Computational notebook: a helical minibinder against RecX

The target is the regulatory protein RecX from Bacteroidota; the sequence shown may be one domain of it. RecX is known as a regulator of the recombinase RecA.

Target sequence: MLLQTKAAITHYCEYQERCHSEVRNKLYELGCTTPEVEDGIAGLIEIGLLNEERFARAYARGKFRMKQWGREKIKQQLKLKKISDYCIKNGLSEIDAEEYDRIFQKLMEKKVNELKSERSEMVLKSKIYRYMVQKGYERDMVIDLLNNMIKEKKKY

The binder is an 80-residue helical minibinder.

Starting binder sequence: HMTPDERREREAKKKEMLAIIALAFLNAVREYAAAGRGSDEVDAVMDRAEEALAHPDEYSNEEFEEVIDQLIQLLNKFEQ

Backbone model:
């Protein structure tokens, strides 16, 4: 591998956490042959610049903290990035269960308040379901919450 | 720890909520179809939803979730 290509991929990985598929694509873009790509990836792993579990952990924490995504959306995106099930599970463990529940309840409260003018309880629940599931929160959690909405109002 | 009866009750409550949600989305899709946004695809999804709502015990909760996902996908397309 040319020295300039090695410098470019090193900088690419130092700028932010990368997954294997991102590095593979970048090396091909830089003009590497398949043997050079595989050697480059192995070398980056050896020196610790490329680590799939570390990527998954950073990704999960970042998307939860910055975008308030639920676990299902984070998992879906990591699967699209070809992250192994083992690394996805470990990455999702970066999300504290107590904080996850707190953010879930907070988002629910905000959405209920946003929809306070909705007269139909059926339509209200459907809109909350759509919002929470599209944010990536588990369907069973959302259904349980909707089944207990009267009790949740008392907590507000 | 949940008894078999408690599990059945929870699954029945889930089915009831899924049915409520499915009906709300079906009604929204019906409004778009009546307003000229109908198609063979829209009709097929509405038919599936109507069948599930008419015979809820013949559909698993996962199948109900699939129906709801299809309705939401249509609504997303309509509202873009």
């Amino acid at each position: 591998m040319l020295l300039q290509t090695k410098a470019a991929i090193t900088h690419y990985c130092e700028y932010q956490e990368r997954c294997h598929s991102e590095v593979r694509n970048k090396l091909y873009e830089l003009g590497c042959t398949t043997p050079e790509v595989e050697d480059g990836i192995a070398g980056l792993i050896e020196i610790g610049l490329l680590n799939e579990e570390r990527f998954a952990r950073a990704y999960a924490r970042g998307k939860f903290r910055m975008k308030q995504w639920g676990r299902e959306k984070i998992k879906q995106q990591l699967k699209l990035k070809k992250i192994s099930d083992y690394c996805i599970k470990n990455g999702l463990s970066e999300i504290d269960a107590e904080e996850y529940d707190r953010i879930f309840q907070k988002l629910m409260e905000k959405k209920v308040n946003e929809l306070k003018s909705e007269r139909s309880e059926m339509v209200l629940k459907s809109k909350i379901y759509r919002y929470m599931v599209q944010k990536g929160y588990e369907r069973d959690m959302v259904i349980d919450l909707l089944n207990n909405m009267i009790k949740e109002k008392k907590k507000y | 720890h949940m008894t078999p009866d408690e599990r059945r009750e929870r699954e029945a409550k889930k089915k009831e909520m899924l049915a409520i949600i499915a009906l709300a989305f079906l009604n929204a899709v019906r409004e778009y179809a009546a307003a000229g946004r109908g198609s063979d695809e829209v009709d097929a999804v509405m038919d599936r939803a109507e069948e599930a709502l008419a015979h809820p015990d013949e559909y698993s909760n996962e199948e109900f979730e699939e129906v709801i996902d299809q309705l939401i996908q249509l609504l997303n397309k309509f509202e873009q």

The site lies on target helices, from M122 to K151. The binder meets it with its helices 1 and 3. On helix 1, I20, L23 and A24 packed against target M122, while I21 lay against S126 and Y129, and F25 against S126 and R130. M17 sat among K125, I143, L146 and N147, with L18 also on I143. Two salt bridges flanked this greasy strip: binder R10 with target D144, and binder K14 with target D140. On helix 3, I68 and I72 packed on Y129, and I72 also touched R130. Around them, D69 paired with R139, E79 paired with R130, and N76 hydrogen-bonded to R130 and Q134. E65 touched R139 but also sat near D140, an acid like itself.

Every structure here is a computed model, and every effect on binding is a judgement drawn from how a structure prediction model rated the interface; nothing was measured, and whether any of these designs binds is unknown.

Trial 1 was K13N + A24G + F25W, all on helix 1 of the starting design. Computed binding went down sharply, and the starting design remained the running best. Before the edit, K13 only grazed N147, A24 packed on M122, and F25 covered S126 and R130. Afterwards the model could not place the binder with confidence, so there are no new contacts to compare and no way to say which edit did the harm.

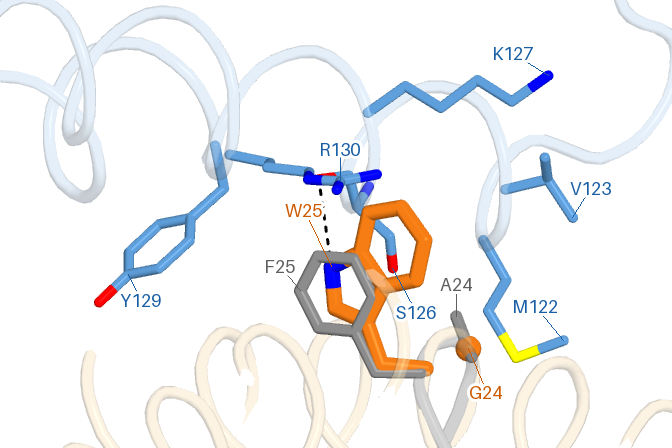
F25W and A24G near target M122, V123, S126, K127, Y129 and R130, with the old side chains gray, the new ones orange and the target's residues blue. Each close-up shows one of several predicted models, with close polar atoms joined by dashes; the description keeps to bonds found in a majority of the models.

Trial 2 was I21V + E79S. It was predicted to bind much more weakly, so neither edit was kept. I21 had packed on S126 and Y129, and E79 had held a salt bridge with R130. Again the model gave no reliable placement. Serine carries no charge to pair with R130, which may have contributed, but the two edits were not separated.

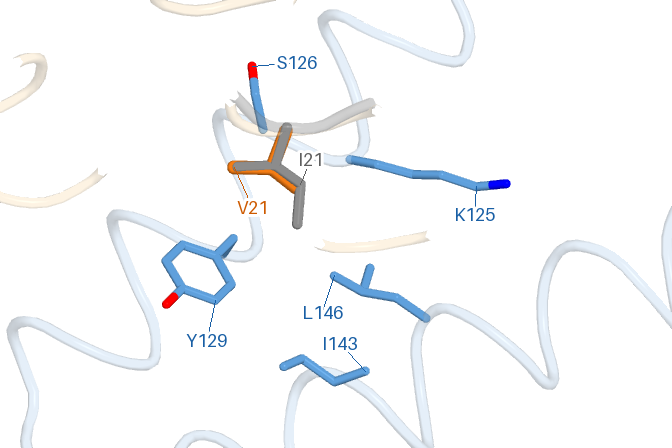
I21V near target K125, S126, Y129, I143 and L146.

Trial 3 was M17S + L18I + A24L. Predicted affinity fell, and the running best stood. The binder shifted on the target. S17 kept only a slight contact with D140 in place of methionine's four partners, I18 had no steady contact, and L24 reached K125 and Y129 instead of M122. The salt bridges from R10 and K14 were lost, while I21, F25 and N27 picked up new neighbors. Exchanging methionine for small, polar serine probably cost nonpolar contact, though the shift blurs the blame.

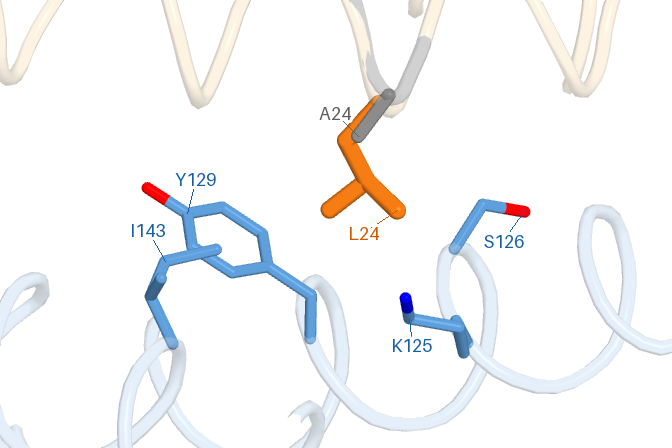
A24L near target K125, S126, Y129 and I143, with the old binder laid onto the new pose.

Trial 4 was I20V + F25L + A28Q. Computed binding went up, and all three edits were carried forward in a new running best. V20 still packed on M122. L25 kept S126 but gave up R130, which L75 on helix 3 now touched. At position 28, alanine had made no steady contact, whereas glutamine hydrogen-bonded to S126. That added polar contact may have helped, but the gain belongs to the three edits together.

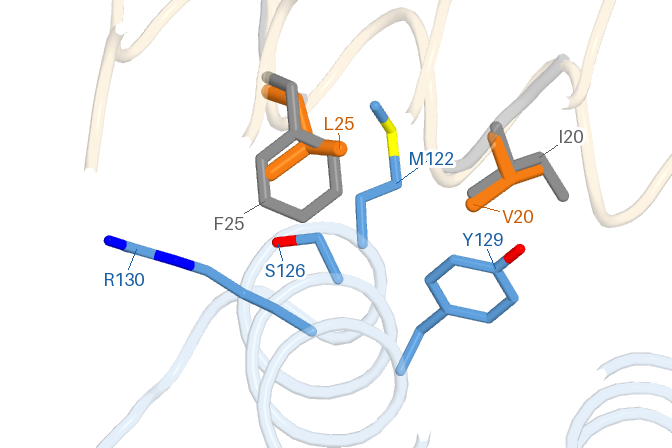
F25L and I20V near target M122, S126, Y129 and R130.

Trial 5 was V20M + I72W + L75Q. Predicted affinity fell, and the edits were dropped. M20 stayed on M122, W72 kept Y129 and R130 and added V133, and Q75 exchanged packing on R130 for a hydrogen bond to it. Elsewhere, L25 and Q28 both lost S126, and N76 lost Q134. The larger tryptophan may have disturbed the fit around it, since its own contacts increased while others disappeared.

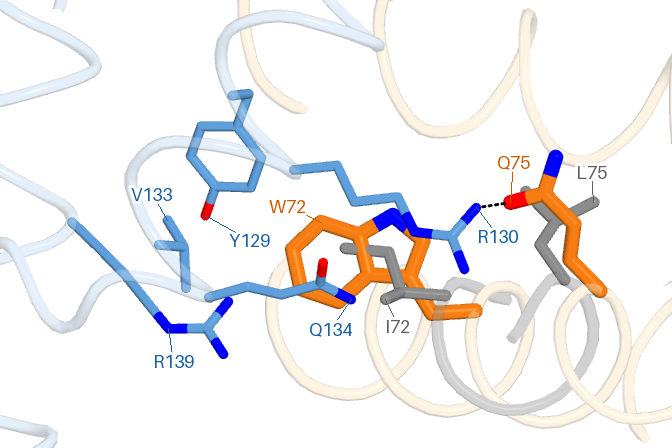
I72W and L75Q near target Y129, R130, V133, Q134 and R139.

Trial 6 was E65Y + D69W + N76L, all on helix 3. Computed binding was essentially unchanged, so the running best was retained. Y65 packed on Y129, R139 and I143 and hydrogen-bonded to D140, removing the acid that had sat near D140. Against that, W69 made no steady contact, L76 only brushed R130 and Q134, and L75 left R130. Binder E62 took over a salt bridge with R139. Gains and losses may have offset each other.

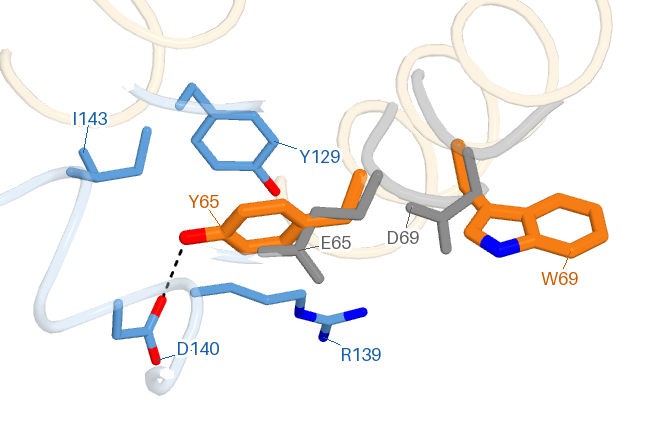
E65Y and D69W near target Y129, R139, D140 and I143.

Trial 7 was L18A + L23I. It was predicted to bind more weakly, and neither edit was kept. L18 had packed on I143; A18 reached nothing steadily. I23 held the same M122 contact as leucine. The likelier cost is the nonpolar contact lost when leucine was cut back to alanine, although L23I was not tested alone.

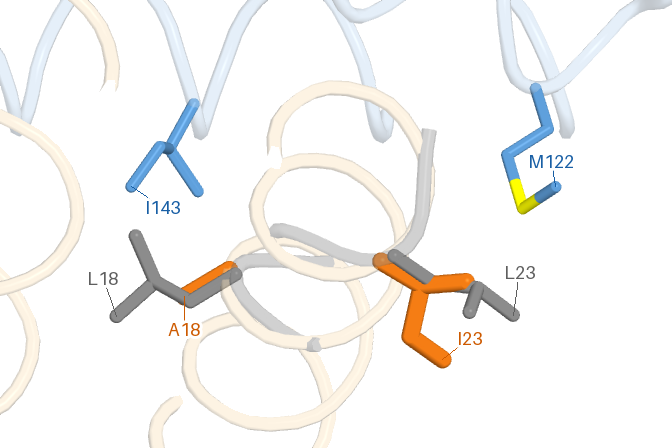
L23I and L18A near target M122 and I143.

Trial 8 was M17F + V20A + E79K. Predicted affinity dropped a long way, leaving the running best in place. F17 touched the same four residues as methionine, and A20 stayed on M122. I21 gained K125, but L23 lost M122. K79 put a positive charge beside R130, where glutamate had formed a salt bridge. Repulsion between those like charges is a plausible contributor.

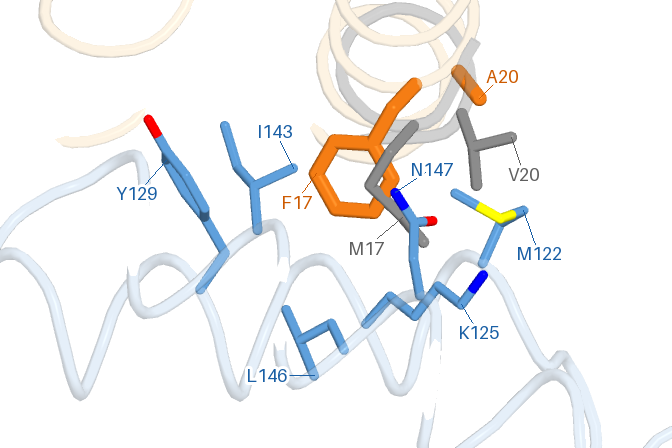
M17F and V20A near target M122, K125, Y129, I143, L146 and N147.

Trial 9 was I21A + L23H + E65R. Computed binding fell heavily, and none of the edits was carried forward. Until then I21 had packed on S126 and Y129, L23 on M122, and E65 on R139 while close to D140. The model found no dependable placement for the variant. Two nonpolar side chains had been trimmed or made polar at once, which probably weakened the helix 1 contact, but no single edit can be held responsible.

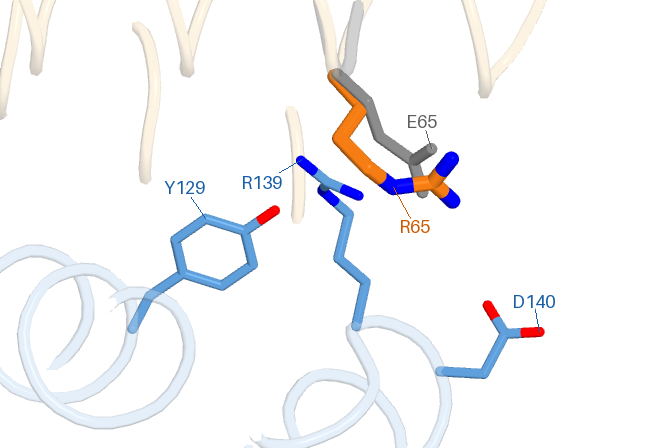
E65R near target Y129, R139 and D140, with the variant laid onto the earlier design's pose.

Trial 10 was L18F + L75I + E79D. The variant was predicted to bind more weakly, and the running best did not change. F18 kept I143 and added Y129, I75 still packed on R130, and D79 preserved the salt bridge with R130. The one contact lost was the hydrogen bond from Q28 to S126. That may matter, but the contacts do not fully explain the result.

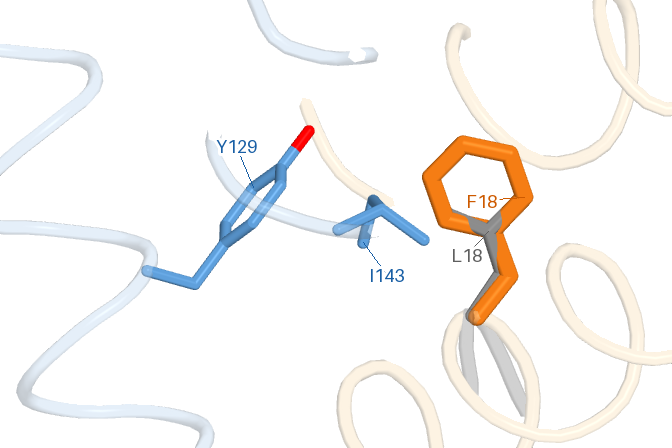
L18F near target Y129 and I143.

Trial 11 was L23M + I72V + L75F. Predicted affinity fell by a large margin, and all three edits were set aside. M23 stayed on M122 and F75 on R130. V72, however, lost Y129 and barely met R130, where isoleucine had packed on both. Valine's smaller side chain may leave that part of the interface underfilled.

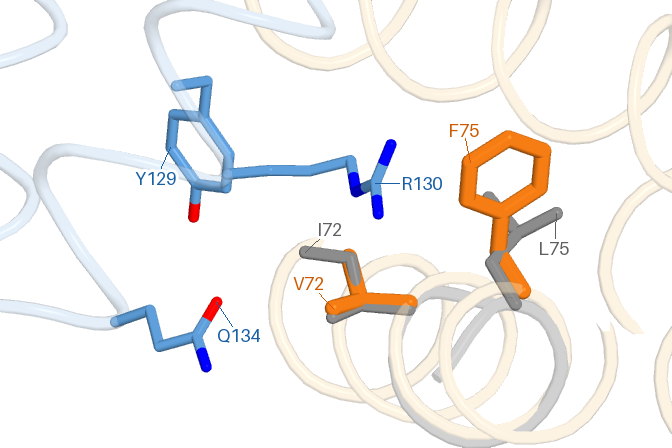
I72V and L75F near target Y129, R130 and Q134.

Trial 12 was A24G + N76D. Computed binding went up, and both edits joined the running best. G24 made only light contact with M122, V123 and S126. D76 kept the hydrogen bond to Q134 and turned the one to R130 into a salt bridge, while Q28 gained packing on V123 and K127. Aspartate's negative charge suits R130, a likely part of the gain, though A24G came with it. The same A24G had been in the losing set of trial 1, so its effect may depend on its companions.

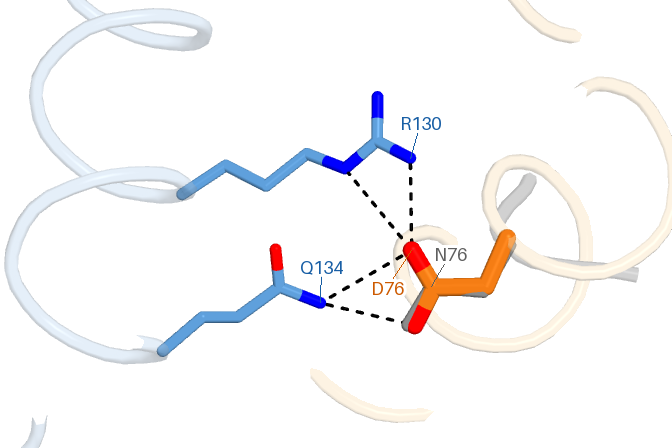
N76D near target R130 and Q134.

Trial 13 was L23F + L25I + I72V. Predicted affinity fell, and the running best was unchanged. F23 remained on M122 and I25 on S126. V72 held R130 but lost Y129; Q28 lost K127, and D76 lost its hydrogen bond to Q134. As before, the smaller valine probably gave up useful nonpolar contact with Y129.

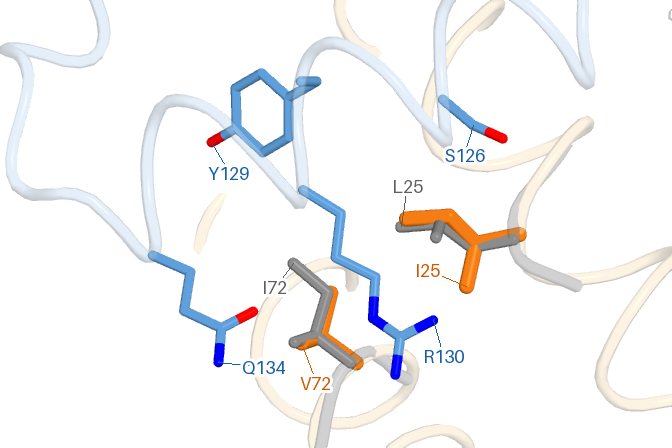
I72V and L25I near target S126, Y129, R130 and Q134.

Trial 14 was R10G + M17S + Q28D. It was predicted to bind far more weakly, and the edits were discarded. G10 lost the salt bridge with D144, S17 swapped four packing partners for one hydrogen bond to N147, and D28 made no steady contact where glutamine had met V123, S126 and K127. New contacts from I21, L25 and I72 evidently did not compensate. Losing charge pairing and nonpolar packing together is a reasonable explanation.

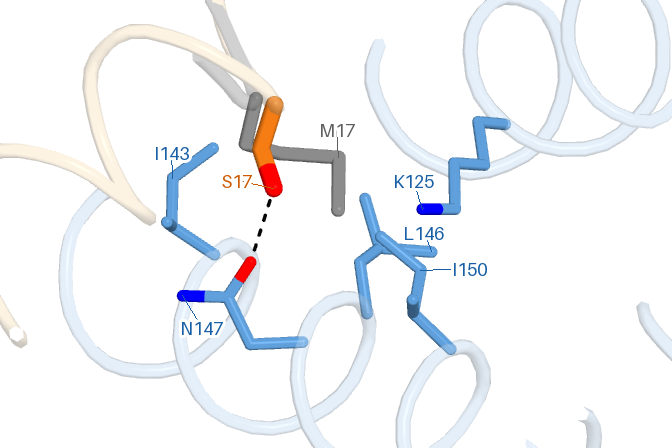
M17S near target K125, I143, L146, N147 and I150.

Trial 15 was Q28F + I72Y. Computed binding went down steeply, and the running best held. F28 packed on K127 and R130 but lost V123 and the hydrogen bond to S126. Y72 kept Y129 and R130 and added V133. L25 also gained contacts, yet K14 lost its salt bridge with D140, M17 lost I143, and I21 lost S126. The bulkier side chains may have upset the helix 1 fit.

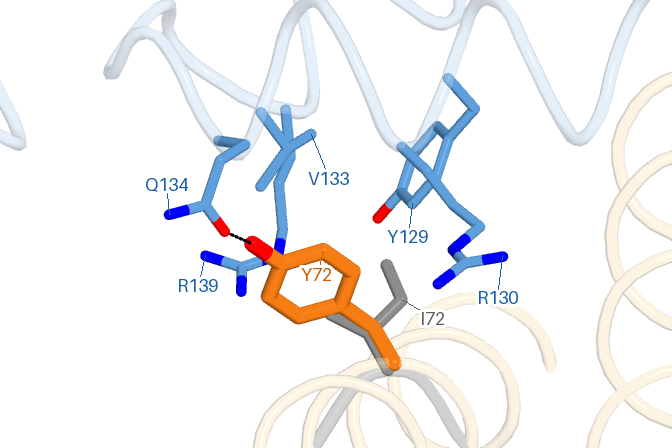
I72Y near target Y129, R130, V133, Q134 and R139, with the old binder laid onto the new pose.

Trial 16 was V20T + I72Q + E79M. Predicted affinity fell far, and no edit was kept. T20 held M122 but not K125, Q72 held R130 but not Y129, and M79 packed on R130 without the salt bridge. Q28 also lost V123. Polar glutamine is probably a poor replacement for isoleucine beside Y129, and the lost charge pair may have added to the cost.

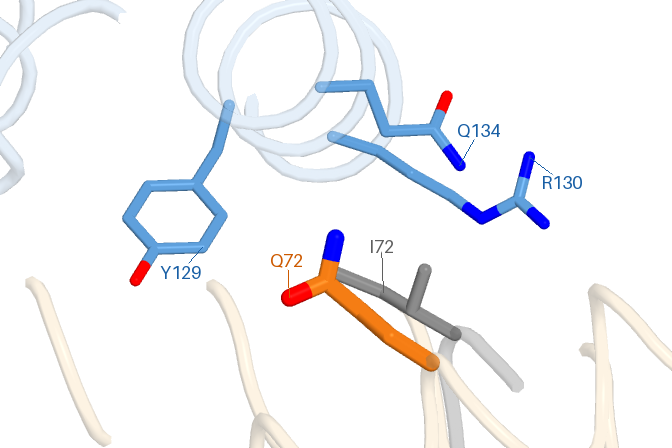
I72Q near target Y129, R130 and Q134.

The overall best is therefore the design from trial 12, which carries I20V, A24G, F25L, A28Q and N76D. It is predicted to bind more tightly than the starting design, with a confidently modelled interface.

Final binder sequence: HMTPDERREREAKKKEMLAVIALGLLNQVREYAAAGRGSDEVDAVMDRAEEALAHPDEYSNEEFEEVIDQLIQLLDKFEQ

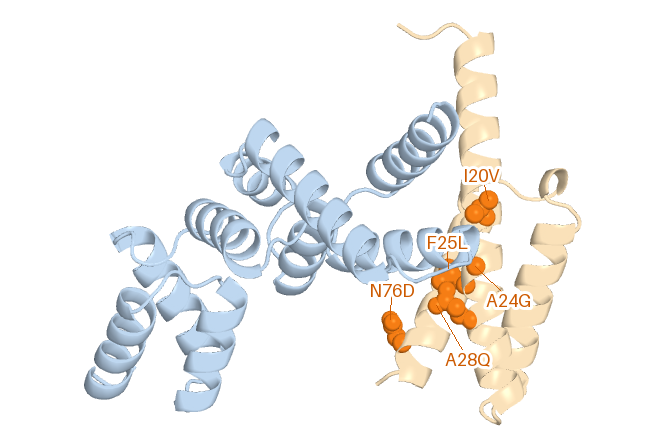
The whole final complex, with the target pale blue, the binder pale orange, and the side chains that differ from the start as orange spheres.

What the predictions favor is a nonpolar strip on helix 1, a smaller nonpolar patch on helix 3, and charges matched to the target around them. M17 faces K125, I143, L146 and N147, and L18 faces I143. No set that replaced either one did better: serine at 17 lost most of the packing, and the set with phenylalanine there fared badly even though the packing was kept. I21 belongs against S126 and Y129, and L23 against M122; every set that changed either one lost ground. Valine at 20 and leucine at 25 both sit in the best design, but they arrived together with Q28. Keeping a contact was no guarantee of a good result.

On helix 3, isoleucine at 72 is the safest choice beside Y129 and R130. Valine, glutamine, tyrosine and tryptophan all appeared in losing sets, so both undersized and oversized replacements look risky. Leucine at 75 also outlasted its tested alternatives, always in company with other edits.

R130 favors acids: D76 and E79 both pair with it in the best design. Avoid placing a positive charge at 79, and be wary of neutral residues there; aspartate kept the salt bridge, but its set still lost. R10 and K14 suit the acids D144 and D140, although K14 was never edited. Glutamine at 28 suits S126, V123 and K127 better than the aspartate or phenylalanine sets did. Positions 65 and 69 look more open, since a set changing both came out even, but arginine at 65 appeared in a badly losing set. Because edits were tested in groups, these are preferences to test singly, not settled rules.